Biochemist: How does a binder hold a surface that is greasy in one place and charged in the next? The site here is on a bacterial thioredoxin, a small protein that reduces disulfide bonds. It offers phenylalanine, prolines, valine and isoleucine, but a lysine and an aspartate sit close by, along with exposed backbone. A binder has to cover the nonpolar part without leaving charges badly matched.

Structural biologist: Keep in mind that nothing discussed here has been made or tested: structures and binding effects alike are computed.

Biochemist: These are the sequences, each numbered straight along the chain rather than by an antibody scheme.
Target, thioredoxin: MKILKFEKDNCPSCNMVEVFLSQHDHIQVEKVNPFEAPKMATSYQIASVPVTILLDDNGQEVKRSIGYKPEELEAIVSEFAQV
Starting binder, a nanobody: QVQLQESGGGLVQAGGSLRLSCAASERLSRIDDVGWFRQAPGREREFLAQIEISSGSTYYAESVKDRTTISRDNAKNTVYLEMNNLNADDTGIYFCAAYVPDPDDPYIGHLYWGQGTQVTVSS

Biochemist: The starting nanobody is the first running best. The first candidate changes I to Q at position 108, in CDR3. What happens?

Structural biologist: The substitution is predicted to be harmless, with no real gain, so the running best stays as it is. The binder's I108 rests against the target's I66. Q108 gives up that nonpolar contact but hydrogen-bonds to the target's S48, and neighboring H110 now touches S48 too. The new polar contact may roughly pay for the lost greasy one.

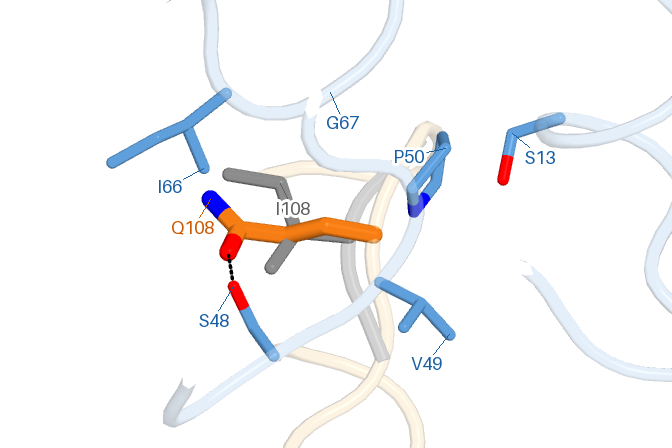
I to Q at position 108, with the old side chain in gray, the new one in orange and target residues including S48 and I66 in blue. Dashes in these pictures mark polar contacts in a single prediction; a bond that most other predictions lack is treated as absent in the text.

Biochemist: Next, E to R at position 52, in CDR2. That reverses a charge.

Structural biologist: This one is predicted to boost binding, and it becomes the running best. E52 does little more than graze the target's N10. R52 hydrogen-bonds to the backbone of N10, although it also lies near K8, a like charge. W113 of the binder gains contact with the target's P34. My inference is that the longer side chain's hold on N10 outweighs the repulsion from K8.

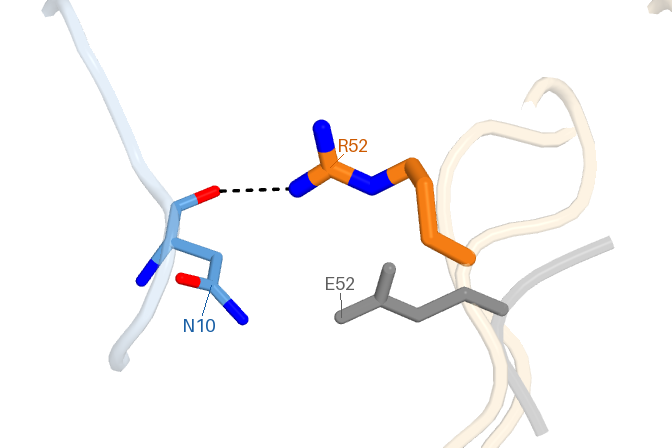
E to R at position 52, beside the target's N10.

Biochemist: Now G to R at position 109, in CDR3, made on the design that carries R52. Another positive charge, and a large side chain where there was none.

Structural biologist: Computed binding goes up by a large margin, and R109 is carried forward. G109 pairs with the target's V49 backbone to backbone, and R109 keeps that pairing. Its side chain also lies along K8 and V49, despite the like charge of K8. The whole pose shifts as well: the binder's D32 now forms a salt bridge with K8, and F37 reaches P38, while R52 loses its hydrogen bond to N10 and L111 loses contact with S48 and V49. The added side-chain surface probably helps, but the shift makes its share hard to separate.

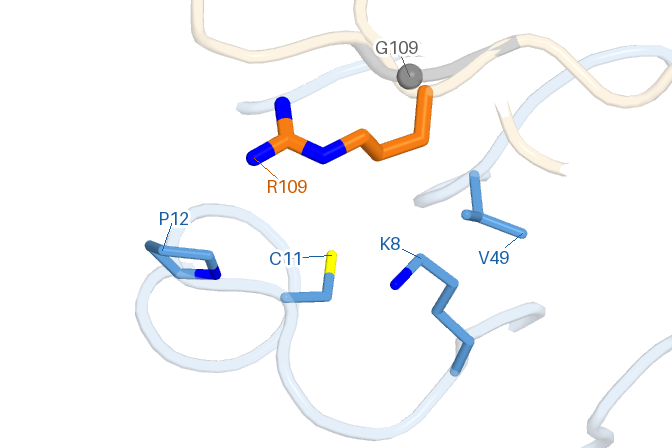
G to R at position 109, with the target's K8, C11, P12 and V49.

Biochemist: D32 in CDR1 now has a partner. Suppose it goes from D to M at position 32.

Structural biologist: The substitution is predicted to destabilize the complex, so D32 stays. In the running best, D32 both touches K8 and forms a salt bridge with it. M32 still lies against K8, and reaches N10, but cannot pair with the charge. Q50 picks up a hydrogen bond to K8, while Y107 loses the target's G67 and Y68. Losing the negative charge next to a lysine is the likeliest reason.

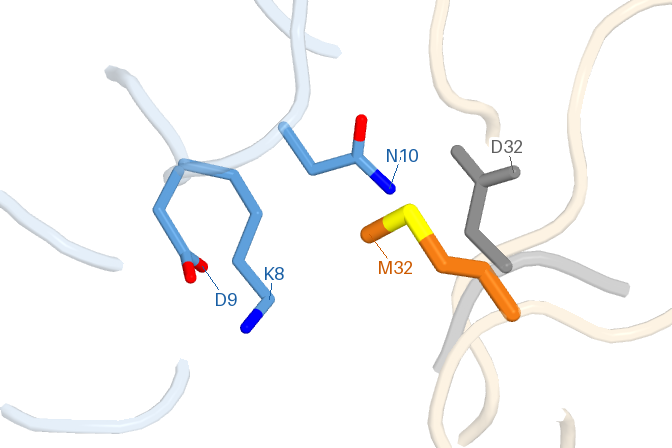
D to M at position 32, with the target's K8, D9 and N10.

Biochemist: Back to CDR2, with R to K at position 52. The charge is the same and the side chain is shorter.

Structural biologist: Computed binding hardly moves, and R52 is retained. R52 rests against N10 with K8 nearby. K52 gives up those contacts and forms a salt bridge with the target's D9 instead. Perhaps one favorable contact simply replaces another.

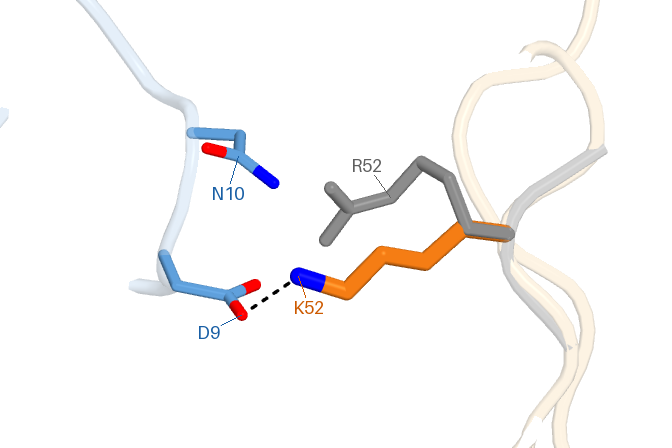
R to K at position 52, near the target's D9 and N10.

Biochemist: Then Y to F at position 99, in CDR3. Only a hydroxyl group goes.

Structural biologist: It is predicted to stabilize the complex, and F99 joins the running best. Y99 lies against K8, P34, F35 and V49 and hydrogen-bonds to the target's N33. F99 keeps all four of those neighbors and loses the hydrogen bond. In a mostly nonpolar pocket, a ring with no polar group to satisfy may simply fit better, though the contact list alone would not have suggested a gain.

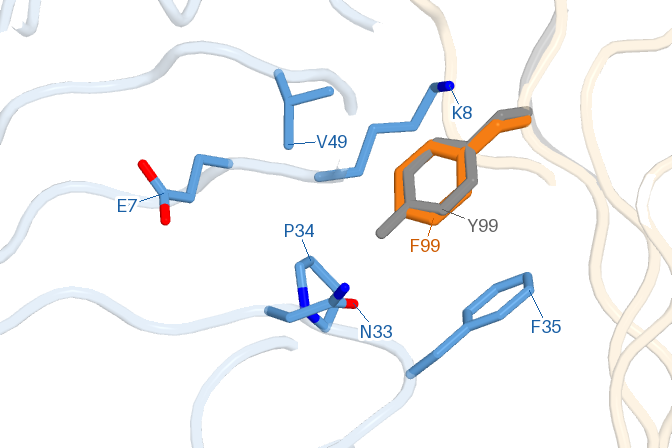
Y to F at position 99, among target residues including K8, N33, P34, F35 and V49.

Biochemist: L to V at position 111, also in CDR3, is a small trim of a nonpolar side chain. Does it matter?

Structural biologist: Computed binding goes down sharply, so L111 remains. L111 touches P34 and A47 and pairs with A47 through the backbone. V111 has no steady contact with the target at all. The pose moves, F37 loses P38, and R109 loses V49. The shorter side chain may fill its place too poorly to hold this arrangement, but with the whole pose moving that stays tentative.

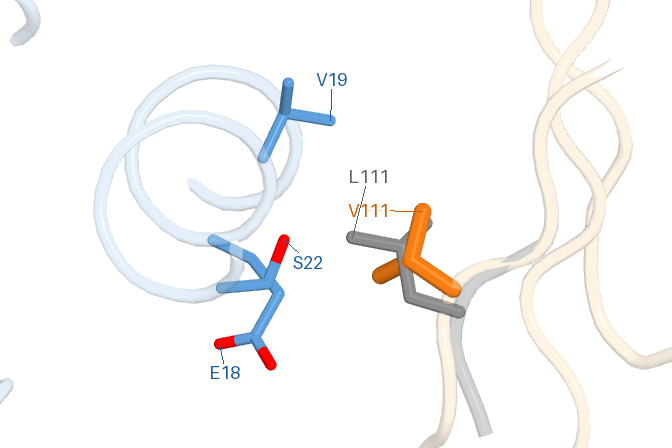
L to V at position 111, with the old binder laid onto the new pose, near the target's E18, V19 and S22.

Biochemist: One position earlier, H to L at position 110.

Structural biologist: No meaningful change is predicted, and H110 stays. Both H110 and L110 only skim the target's A47 and S48. A side chain with so little contact probably has little influence on binding.

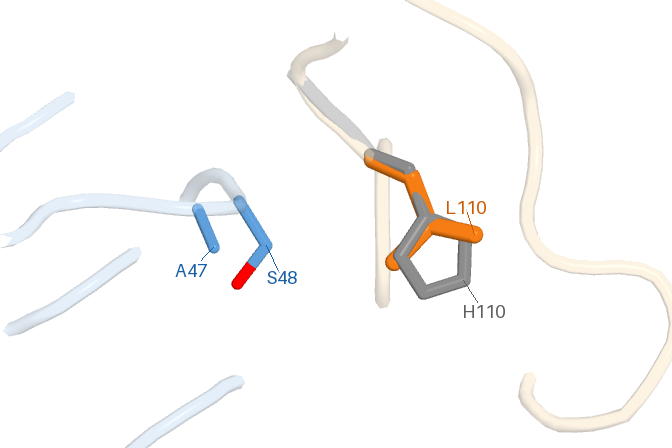
H to L at position 110, near the target's A47 and S48.

Biochemist: In CDR1, D to N at position 33 removes a negative charge but keeps nearly the same shape.

Structural biologist: The substitution is predicted to be harmless, and without a gain it is not adopted. D33 forms a salt bridge with K8, whereas N33 of the binder makes only slight contact with the target's K8 and F35. Nearby, R109 swaps its contact with K8 for one with C11, and D32 no longer rests against K8. D32's salt bridge with K8 persists, which may be why losing the second one costs so little.

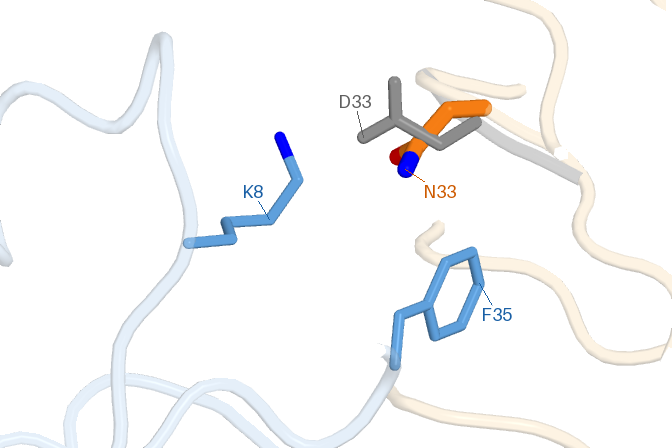
D to N at position 33, beside the target's K8 and F35.

Biochemist: Position 110 again, this time H to E, which brings in a negative charge.

Structural biologist: Predicted binding is essentially level, and H110 is kept. E110 brushes A47 and S48 just as lightly as H110 does. The charge has no listed partner on the target, and at such a loose contact it seems to matter little.

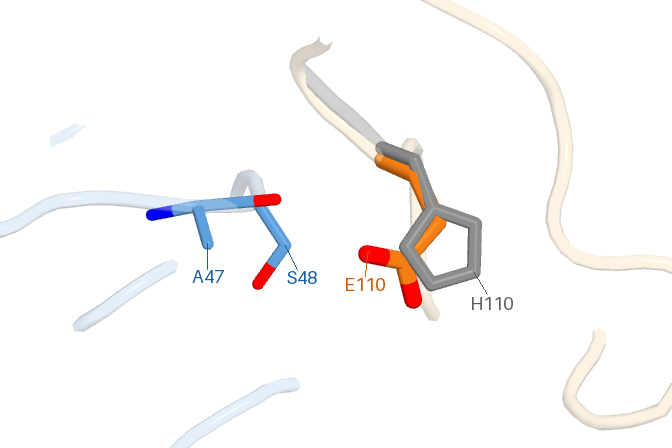
H to E at position 110, near the target's A47 and S48.

Biochemist: And I to K at position 108, now in the design with R52, R109 and F99?

Structural biologist: It is predicted to diminish binding, so I108 stays. I108 sits against I66, while K108 loses that contact and only just meets S13. R52 gains a salt bridge with D9, and Y107 trades its side-chain contacts with S13 and Y68 for one with P12. A charged group with no partner beside a nonpolar residue is a likely cause. The earlier Q108 also left I66, but it found a hydrogen bond to S48.

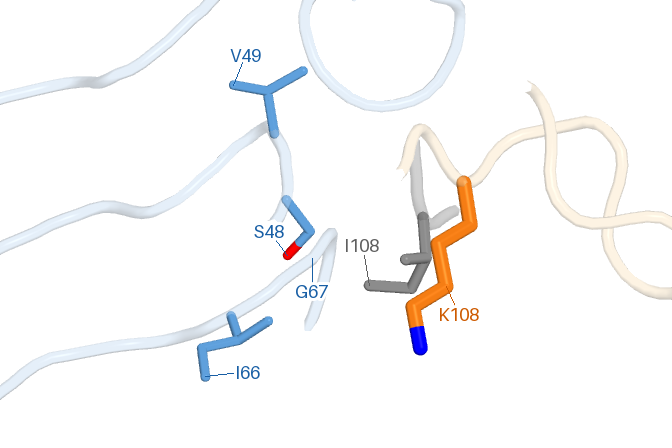
I to K at position 108, with the target's S48, V49, I66 and G67.

Biochemist: Q to A at position 50, in CDR2, cuts a side chain short.

Structural biologist: Computed binding stays about where it was, and Q50 is retained. Both Q50 and A50 lie against the target's F35. The part of glutamine beyond its first carbon therefore seems to add little here.

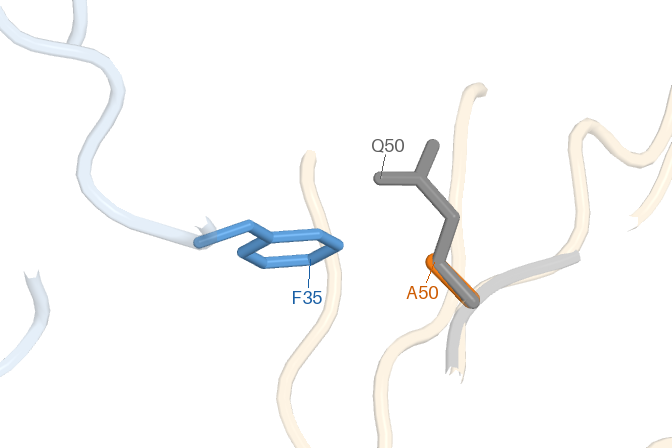
Q to A at position 50, beside the target's F35.

Biochemist: Position 32 once more, D to I, a branched nonpolar side chain.

Structural biologist: The complex is predicted to be less stable, and D32 is kept. I32 leaves K8 altogether and rests against N10. Q50 hydrogen-bonds to K8 and R52 pairs with D9, but D33 now sits near D9, a like charge, and F99 loses P34 and F35. As with M32, the missing negative charge opposite K8 is the simplest explanation.

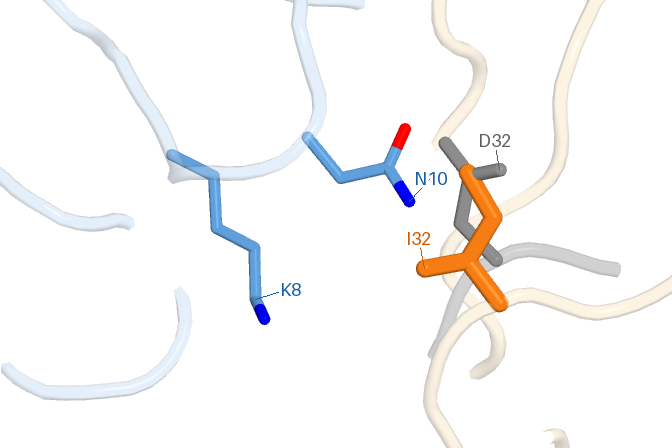
D to I at position 32, with the target's K8 and N10.

Biochemist: G to W at position 35, at the end of CDR1, puts a very large side chain where there was none.

Structural biologist: Computed binding falls steeply, so the glycine remains. The binder's G35 only grazes the target's F35, and W35 lies fully against it. W113 gains F35 as well, yet F47 and Q50 both lose it, and F37 loses P38. The added bulk probably displaces neighbors that already cover this surface.

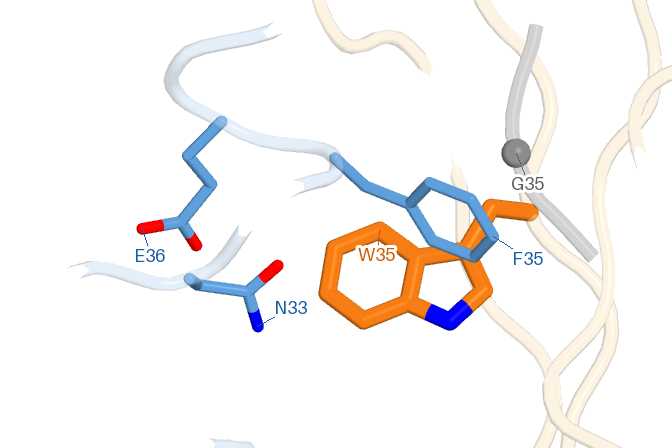
G to W at position 35, with the target's N33, F35 and E36.

Biochemist: In CDR3, P to H at position 106.

Structural biologist: It is predicted to be harmless but no improvement, and P106 stays. Either residue makes only marginal contact with the target's S13, so the side chain here probably has little to do with binding.

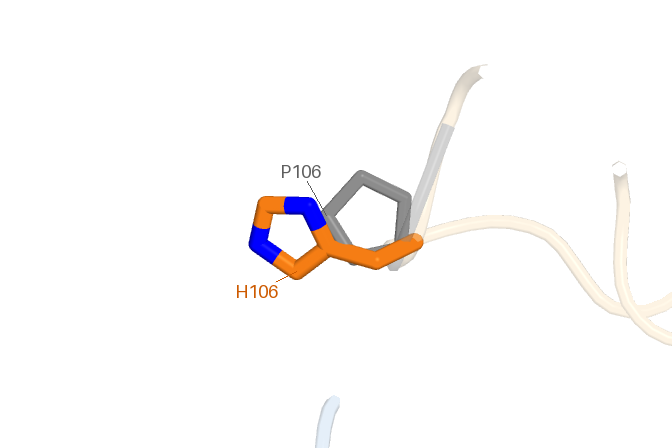
P to H at position 106, with no target residue close enough to be drawn.

Biochemist: What about D to S at position 32, which is small and still polar?

Structural biologist: This substitution is predicted to be strongly harmful, and D32 is kept. S32 retains only a faint contact with K8 and has no charge to pair with it. R52 does form a salt bridge with D9, but that evidently does not make up the loss. Polarity without charge seems not to be enough.

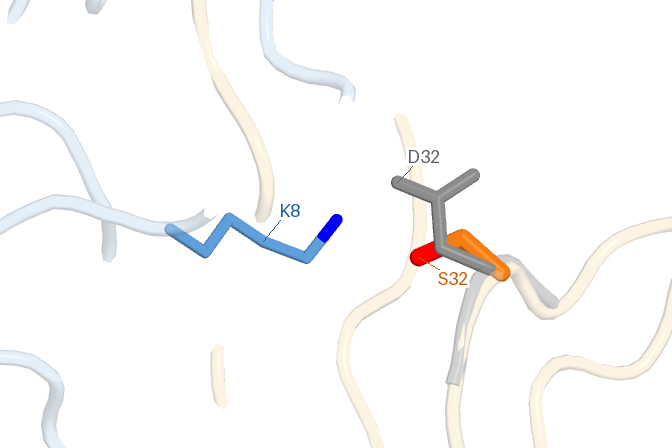
D to S at position 32, beside the target's K8.

Biochemist: Perhaps tryptophan was just too big at position 35. Take G to N there.

Structural biologist: Binding is again predicted to drop by a wide margin, and G35 stays. N35 touches the target's F35, and W113 gains it too, while F47 and Q50 lose it and F37 loses P38. That is the same disturbance seen with W35, so even a moderate side chain appears to be too much.

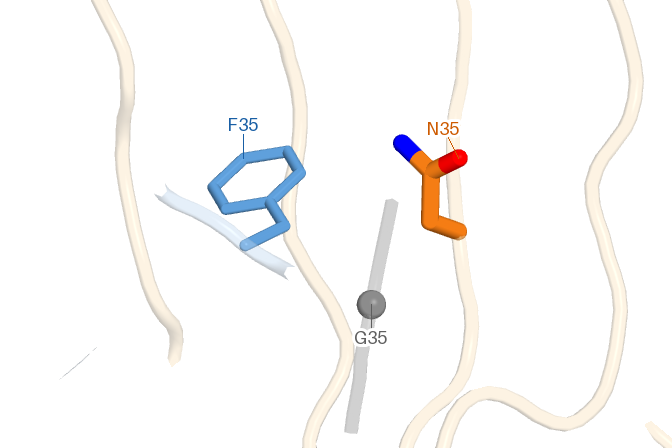
G to N at position 35, beside the target's F35.

Biochemist: Q to K at position 50 adds a positive charge in CDR2.

Structural biologist: There is no real shift in computed binding, and Q50 stays. K50 keeps the contact with F35 but gains no listed charged partner. D33 comes near D9, a like charge. Together with A50, this suggests that the position tolerates quite different side chains.

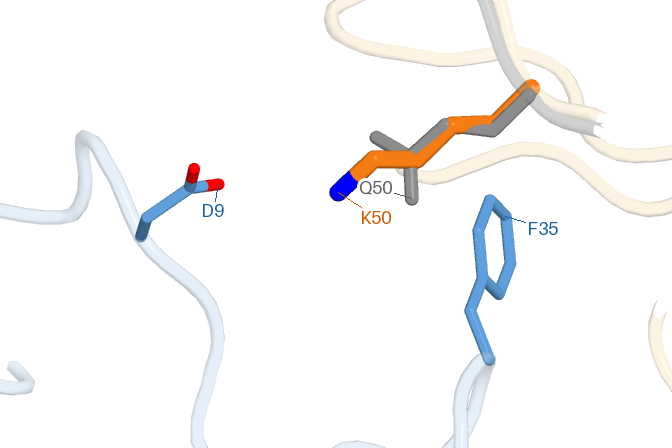
Q to K at position 50, with the target's D9 and F35.

Biochemist: And A to V at position 97, at the base of CDR3? It is a small nonpolar step.

Structural biologist: It is predicted to be very harmful, and A97 is kept. Both A97 and V97 lie against the target's F35, so the listed contacts do not explain the drop. Extra bulk in a tight spot is possible, but that is a guess.

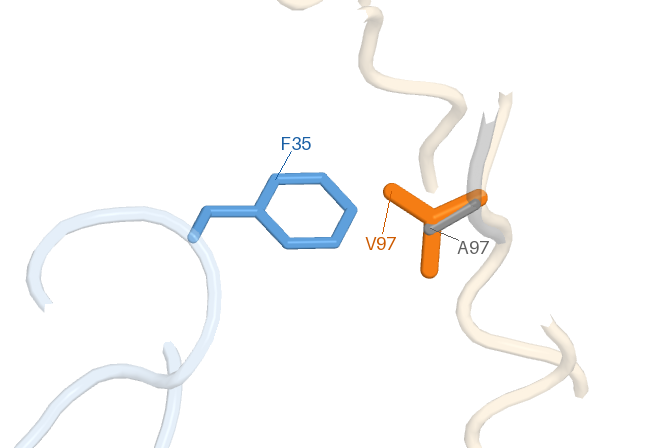
A to V at position 97, beside the target's F35.

Biochemist: So which design comes out ahead?

Structural biologist: The one carrying R52, R109 and F99. It is predicted to bind far better than the starting nanobody, and the model is confident in its interface.
Best design: QVQLQESGGGLVQAGGSLRLSCAASERLSRIDDVGWFRQAPGREREFLAQIRISSGSTYYAESVKDRTTISRDNAKNTVYLEMNNLNADDTGIYFCAAFVPDPDDPYIRHLYWGQGTQVTVSS

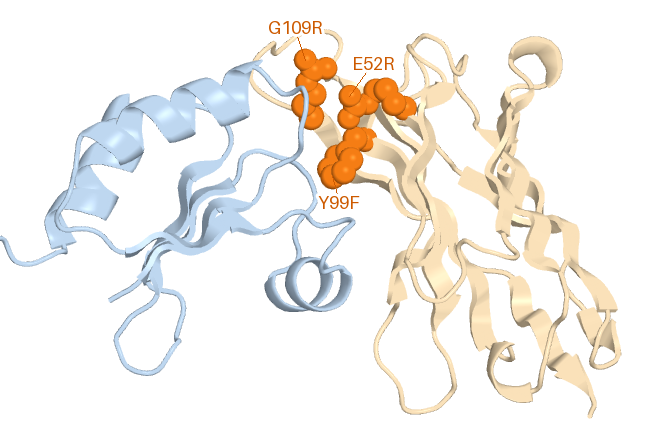
The whole complex, with the target in pale blue, the binder in pale orange and the side chains that differ from the start as orange spheres.

Biochemist: What, then, does this target want from a binder?

Structural biologist: First, a negative charge opposite K8. The predictions favor aspartate at position 32, where methionine, isoleucine and serine all do worse. D33 also pairs with K8, but asparagine is tolerated there.

Second, close nonpolar cover over P34, F35, A47 and V49. Phenylalanine is favored at 99 and leucine at 111. Glycine at 35 and alanine at 97 should stay small, since every larger side chain tried there is predicted to cost a great deal.

Third, long side chains at the edge. Arginine is favored at 109, although the pose shifted when it arrived. At 52, arginine beats glutamate and lysine does about as well, so a positive charge suits that spot even with K8 nearby.

Biochemist: And at 108?

Structural biologist: Isoleucine suits I66. Glutamine held level in the starting design, but lysine is best avoided. Positions 50, 106 and 110 tolerated every substitution tried, so they offer room for other needs. F37, R45, F47, Y107 and W113 also touch the target, and E44 pairs with K39, but none of them was varied, so their importance remains open.